Target, the Fe-S cluster assembly iron-binding protein IscA from Bacillaceae: MEITNEAKTVLQTLMAENKVDHVRVAYEGMGCCSPQIGLGLSQPEEKDKVENINDIQVAVDERVVEFVQAVKLDIQDNEEGQQQFVMTGLPENNC

Starting design, a 94-residue minibinder: SRRADMRRVLRALRRFARENGLRMRIFPQVNPGARPRVNFFIKSAADLDRAIAEVRRLAAEGSPAARRLLREFRRERRRQPGDGPYQVRVPWPQ

A model of the two together, with the target as the first chain:
């Protein structure tokens, strides 16, 4: 998993504002053929795989560890000029 | 449209937060190939209670998106009765 410098800056701001020291990559149930993956600001859970990624402490839910190996977490502006998180590199499924 | 309703509610909430010093950040999340969602990062119970009051007002005006957010914000408030921080994730309407 990668975190761009742009995403790191936004995450560090959110972490400082909310007084948290971890980002959590959460399992949110199954989609068609792959897990739905959320981004949280919370403490690690017991079975999480914790890694330091671009100086961000990231706790990955064990159920999604294999699905996020090639994921890149980025920040982009949408058409309305609002910053949004973008996760690319999730495995493709033809379901 | 439901998407237009959600955009209107989000603009109203951003304006409300700015005008009242509410410590709430709103970040859409795009996972290509999956349904988009909106993240709400809310610092404290006071901020969440004030956000709930505003979302309730918007829901009373007939917004389906505001009714959905009201349920989710109340659920998070009950899930964590302490003083925050809170996070709510809501799927973007199709």

The site combined a target helix, bearing Val10, Leu14, Glu17 and Asn18, with neighbouring strands. In the starting design, binder Pro28 and Val30 formed backbone hydrogen bonds with target Phe85 and Met87, while binder Phe27 and Phe41 lay against target Leu14 and nearby hydrophobic residues. Binder Gln29, Asn31, Arg37 and Gln87 hydrogen-bonded to the target backbone between Ile37 and Leu41.

All structures and binding effects here were computed, so they are informed estimates and not measurements. Every mutation was in the binder and was tested on the incumbent, the best design up to that point.

## Trial 1: Pro85Asp

Pro85Asp sharply reduced predicted binding. The loop proline had rested against target Asn18, and with aspartate the complex could not be modelled reliably. Losing proline's rigidity or adding a negative charge near target Glu17 may have been responsible.

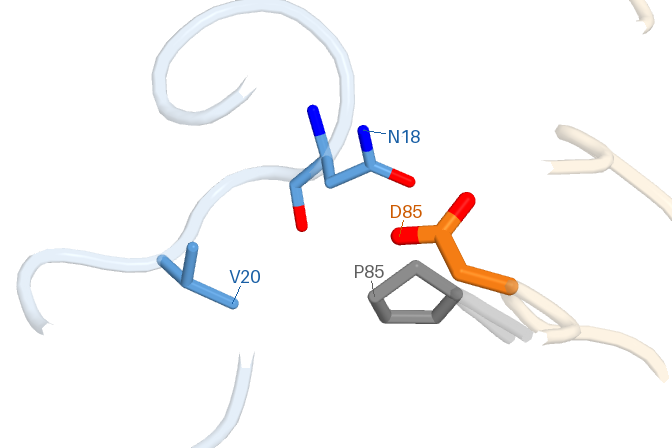
Pro85Asp near target Asn18 and Val20, with the old side chain in gray, the new one in orange and target residues in blue. Dashes in these pictures mark polar contacts in a single prediction; the text goes by what most predictions agree on, which may be fewer bonds.

## Trial 2: Val30Met + Lys43Phe

Computed binding went down with Val30Met + Lys43Phe. Met30 kept valine's backbone bonds and its contact with target Gln84. In a binder loop, Phe43 lay against target Glu17 and Asn18, which lysine had only grazed. An aromatic ring may suit this polar patch poorly, but the two mutations were not separated.

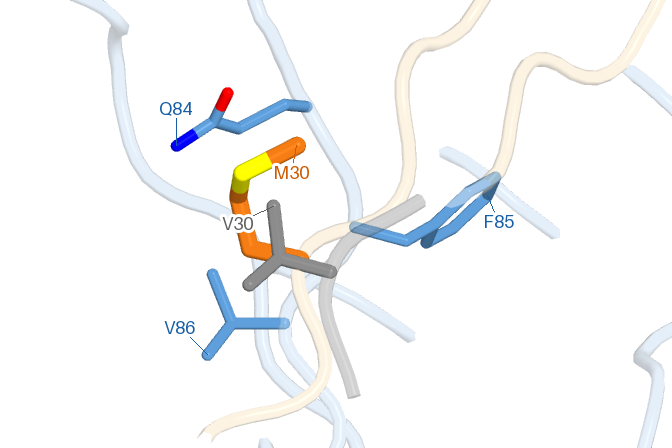
Val30Met beside target Gln84, Phe85 and Val86.

## Trial 3: Pro28Arg + Val30Gln

The Pro28Arg + Val30Gln variant was predicted to bind worse. Both strand positions retained their backbone bonds but lost contact with target Gln84, and binder Asn31 left target Met87 and Leu90. New contacts from binder Phe27 and Gln29 apparently did not compensate.

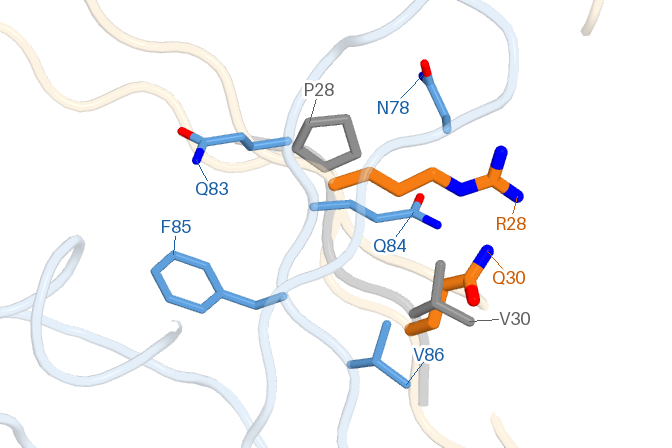
Pro28Arg + Val30Gln along target Gln83, Gln84, Phe85 and Val86.

## Trial 4: Phe27Val + Pro28Arg

Phe27Val + Pro28Arg left predicted binding essentially unchanged, and the incumbent stayed. Phenylalanine had reached target Val10, Leu14, Gln83 and Phe85, whereas valine reached only Phe85. Arg28 again lost target Gln84, while binder Gln29 gained a hydrogen bond to the backbone of target Leu39. The contacts did not readily explain why so much lost packing was tolerated.

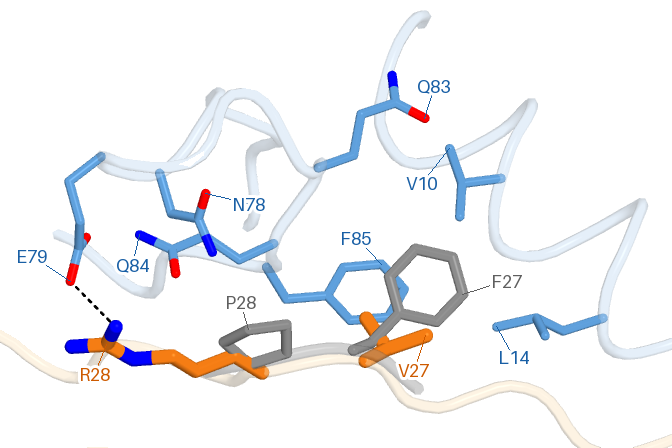
Phe27Val + Pro28Arg with target Val10, Leu14, Gln83, Gln84 and Phe85.

## Trial 5: Arg11Ile + Val30Leu

With Arg11Ile + Val30Leu, computed binding fell steeply. Arg11, in the binder's first helix, had only brushed target Glu80, and isoleucine made no lasting contact. Leu30 preserved the backbone bonds but lost target Gln84. Valine's β-branched shape favors strands and may have fitted better, although this trial alone could not assign the loss.

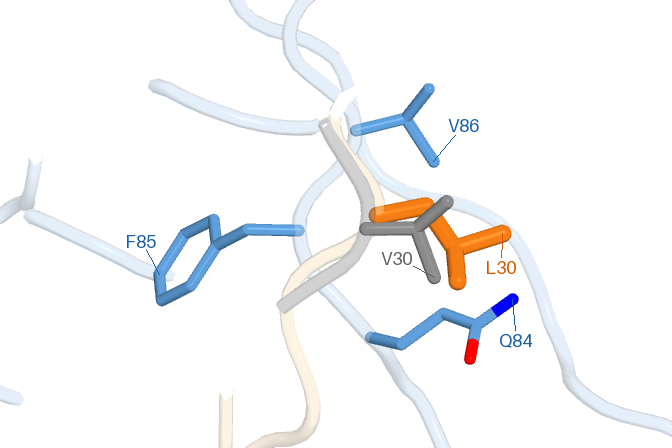
Val30Leu beside target Gln84, Phe85 and Val86.

## Trial 6: Gln29Asp

Predicted binding was greatly reduced by Gln29Asp, and no reliable binding arrangement emerged. From the binder's first strand, glutamine had hydrogen-bonded to the backbone of target Ile37 and lain against target Phe85. Aspartate is shorter, cannot donate a side-chain hydrogen bond, and probably placed a charge in a sheltered spot.

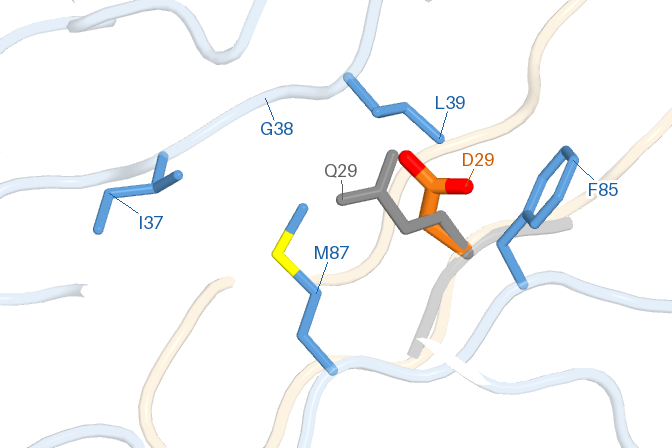
Gln29Asp with target Ile37, Gly38, Leu39, Phe85 and Met87.

## Trial 7: Phe41Gln

Phe41Gln was predicted to bind worse. The ring, on the binder's second strand, had sat against target Leu14 and Leu41. Glutamine found no stable partner and the binder docked differently, suggesting that this hydrophobic contact helped fix its position.

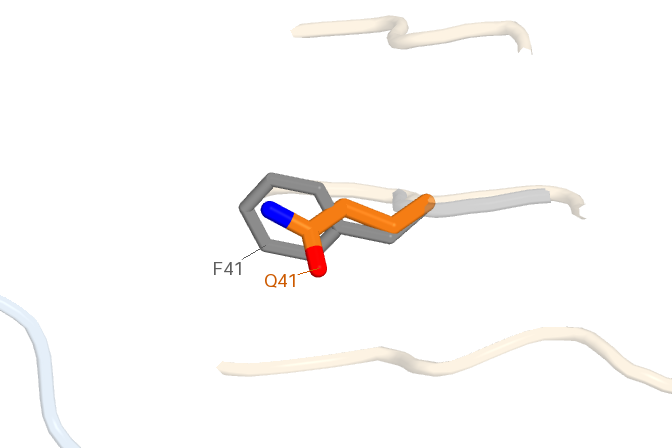
Phe41Gln, with the old binder laid onto the new pose and no target residue near enough to draw.

## Trial 8: Lys43Arg

Lys43Arg improved predicted binding and became the incumbent. Where lysine had only skimmed target Glu17 and Asn18, arginine lay along Glu17 and hydrogen-bonded to its backbone. The longer reach of the guanidinium group plausibly allowed this bond at the end of the target helix.

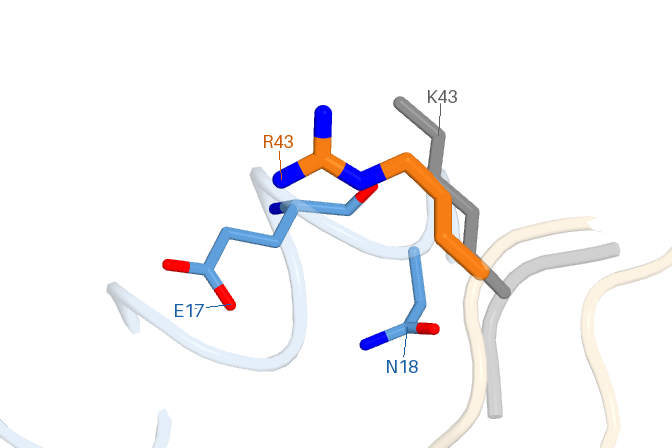
Lys43Arg beside target Glu17 and Asn18.

## Trial 9: Arg11Ile

Arg11Ile made no appreciable difference to predicted binding and was not kept. It removed the salt bridge that Arg11 formed with target Glu80 in this incumbent, so that bridge seemed dispensable. The result pointed to Val30Leu as the likelier cause of the loss in trial 5, though the backgrounds differed at position 43.

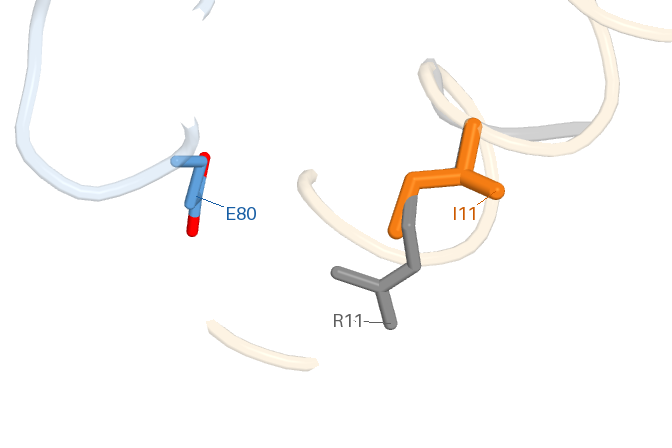
Arg11Ile near target Glu80.

## Trial 10: Arg43Asn + Gln87Met

Arg43Asn + Gln87Met was predicted to bind much worse. Asn43 still bonded to the backbone of target Glu17, but leaned on target Asn18. On the binder's third strand, Met87 lost glutamine's hydrogen bonds to the backbone of target Leu39 and Leu41, along with its contact with target Gly40. Binder Gln29 also lost its bond to target Ile37. Removing the Gln87 amide was a plausible cause, but was not tested alone.

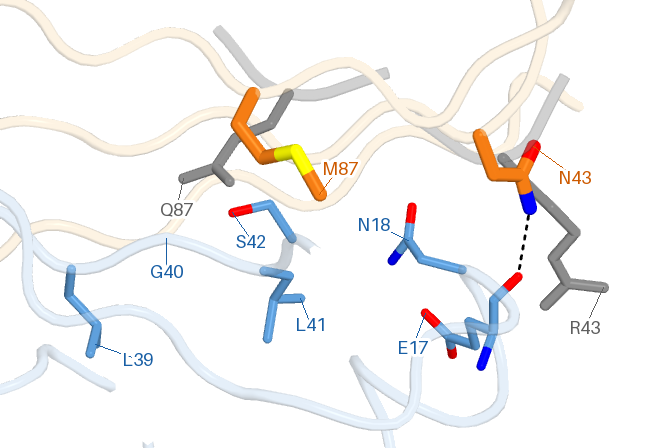
Arg43Asn + Gln87Met with target Glu17, Asn18, Leu39, Gly40 and Leu41.

## Trial 11: Arg37Leu + Arg43Ser

Computed binding went up with Arg37Leu + Arg43Ser, and both mutations were carried forward. Ser43 exchanged arginine's contacts with target Glu17 for a hydrogen bond to target Asn18. Leu37, on the second strand, gave up a salt bridge to target Glu28 and a hydrogen bond to target Gln36, while binder Gln29 and Asn31 released target Ile37. These changes, mostly losses, did not explain the gain, and neither mutation could be credited alone.

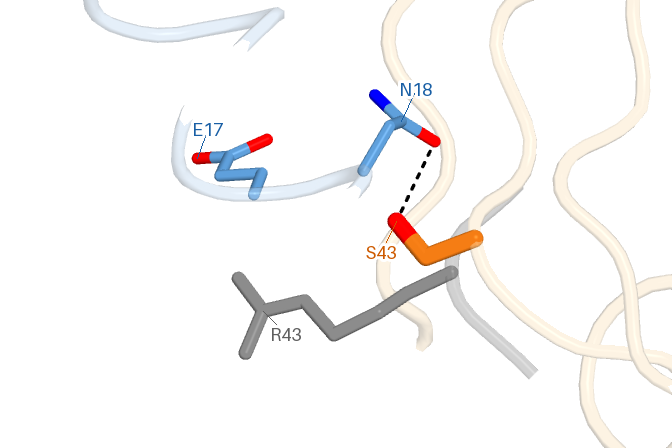
Arg43Ser beside target Glu17 and Asn18.

## Trial 12: Arg11Glu + Phe41Glu

Arg11Glu + Phe41Glu caused a large drop in predicted binding. Glu11 lost the bridge to target Glu80 and only grazed target Lys19. Glu41 abandoned target Leu14, Leu41 and Phe85, and the binder shifted to another pose. The resemblance to trial 7 implicated position 41, although charge reversal at position 11 may have contributed.

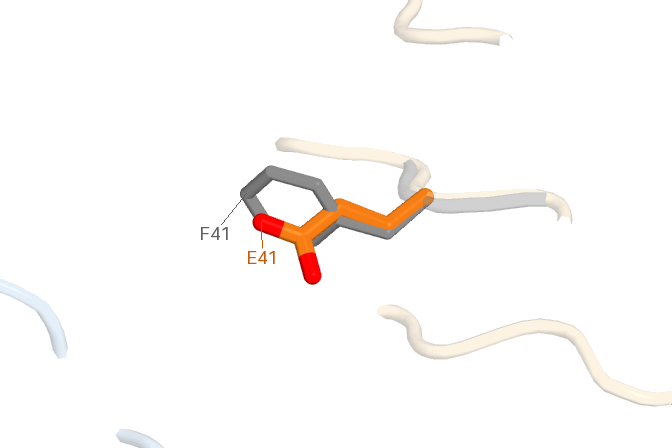
Phe41Glu, with the old binder laid onto the new pose and no target residue within drawing range.

## Trial 13: Ser43Tyr

Ser43Tyr strongly reduced predicted binding. Tyrosine replaced serine's bond to target Asn18 with one to target Glu17 and lay against both residues, while binder Gln87 lost its bond to target Leu39. As with phenylalanine in trial 2, more contact here brought no predicted benefit, perhaps because a rigid ring crowded the helix end.

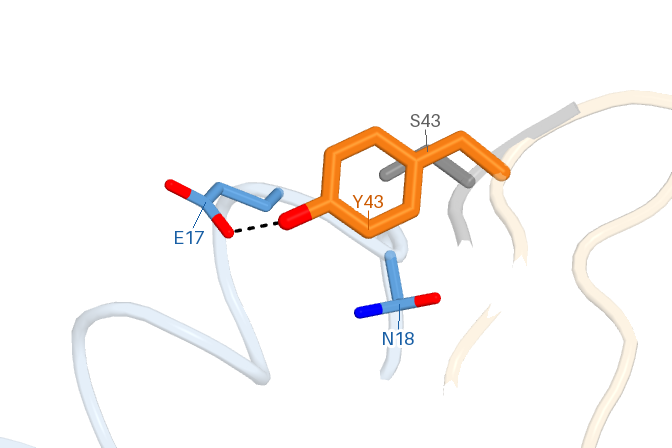
Ser43Tyr beside target Glu17 and Asn18.

## Trial 14: Phe41Val

Computed binding went far down with Phe41Val. Valine still touched target Leu41 but could not reach target Leu14 or Phe85, and binder Phe27 lost target Val10 and Gln83. Binder Gln29 gained hydrogen bonds to the target backbone, evidently too little to compensate. Position 41 appeared to need size as well as hydrophobicity.

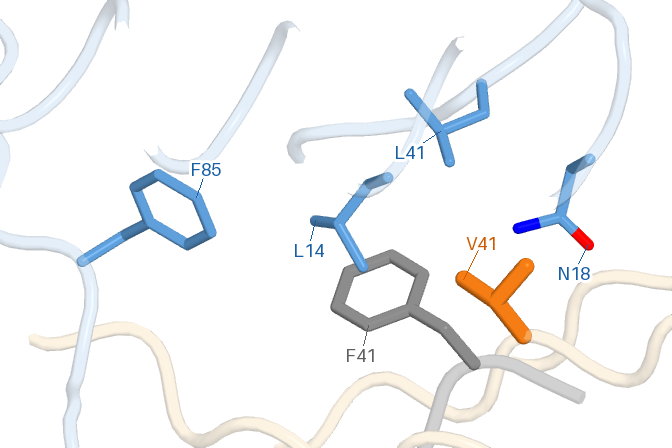
Phe41Val with target Leu14, Asn18, Leu41 and Phe85.

## Trial 15: Asn39Leu

The Asn39Leu variant was predicted to bind better and became the incumbent. Asparagine, on the second strand, had scarcely reached target Phe85, whereas leucine nestled against both target Leu39 and Phe85. Binder Gln29 gained bonds to the backbone of target Ile37 and Leu39, although binder Phe41 lost target Phe85 and binder Gln87 lost target Leu39. Leucine probably filled a hydrophobic gap beside Phe41.

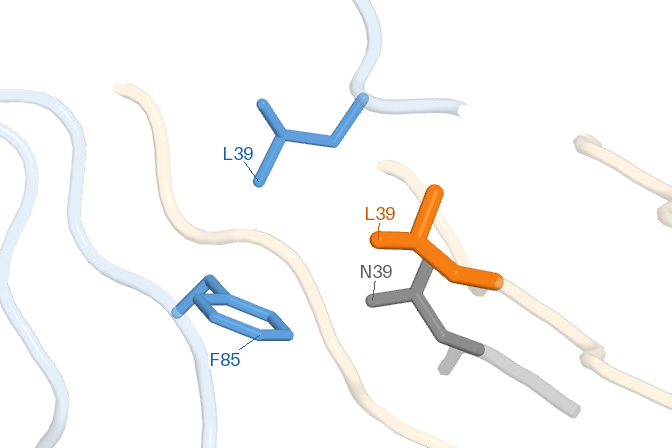
Asn39Leu with target Leu39 and Phe85.

## Trial 16: Arg11Tyr + Leu39Arg

Predicted binding was much reduced by Arg11Tyr + Leu39Arg. Tyr11 lost target Glu80, which binder Arg7 took up. Arg39 formed a salt bridge with target Glu28 and a hydrogen bond to the backbone of target Leu39, but gave up leucine's hydrophobic contacts. Given the tolerance at position 11 in trial 9, that lost packing was the likelier, though unproven, cause.

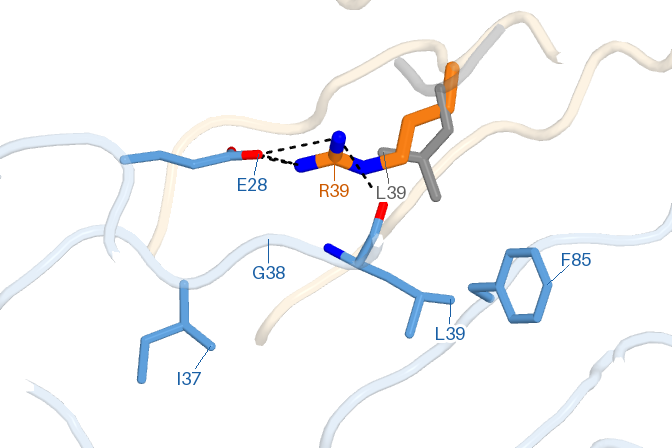
Leu39Arg with target Glu28, Gly38, Leu39 and Phe85.

## Trial 17: Asn31Glu + Pro85Asn

Asn31Glu + Pro85Asn lowered computed binding. Both loop positions gained contacts: Glu31 touched target Met87 as well as Leu90, and Asn85 added a hydrogen bond to the backbone of target Asn18. The contacts thus did not account for the decline. A charge beside hydrophobic residues, or the loss of proline as in trial 1, might have been the cost.

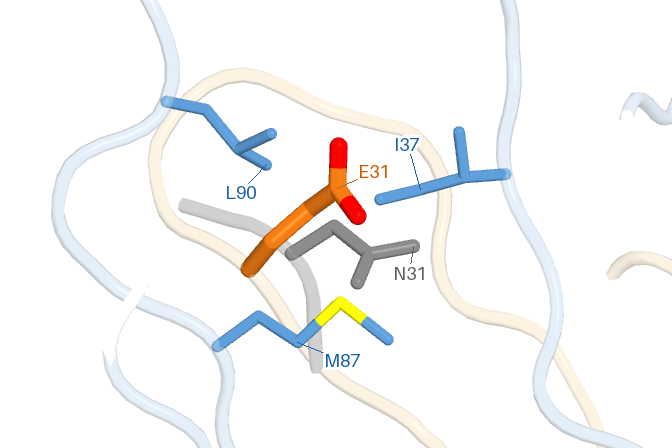
Asn31Glu with target Ile37, Met87 and Leu90.

## The resulting design

The best design came from trial 15 and differed from the start by Arg37Leu + Asn39Leu + Lys43Ser. It was predicted to bind far better than the starting design, with a confidently modelled interface.

Final sequence: SRRADMRRVLRALRRFARENGLRMRIFPQVNPGARPLVLFFISSAADLDRAIAEVRRLAAEGSPAARRLLREFRRERRRQPGDGPYQVRVPWPQ

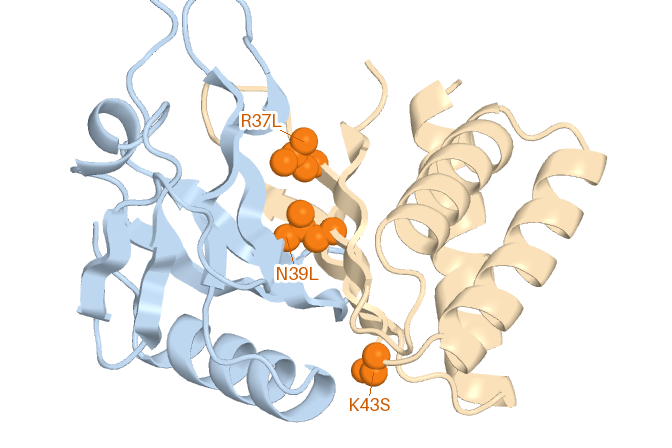
The final complex, with the target in pale blue, the binder in pale orange and side chains that differ from the start as orange spheres.

The predictions favored a binder strand paired with target Phe85 and Met87, with valine retained at position 30, although its replacements were tested only in combination. Beside that strand, they favored a hydrophobic cluster: leucine at binder position 39 against target Leu39 and Phe85, and a large nonpolar side chain such as Phe41 against target Leu14 and Leu41. Glutamines at binder positions 29 and 87 supplied amides for the exposed target backbone from Ile37 to Leu41. At the helix end, the preferred binder residues were Pro85 and a non-aromatic hydrogen-bond donor at position 43, either arginine or, alongside Leu37, serine.

The binder's Arg11 and Arg37 salt bridges appeared expendable, and Phe27 could be shortened in the one pairing tested. The predictions argued against aspartate at binder positions 29 and 85, small or polar side chains at 41, aromatic rings at 43 and, less certainly, trading hydrophobic packing at 39 for a salt bridge.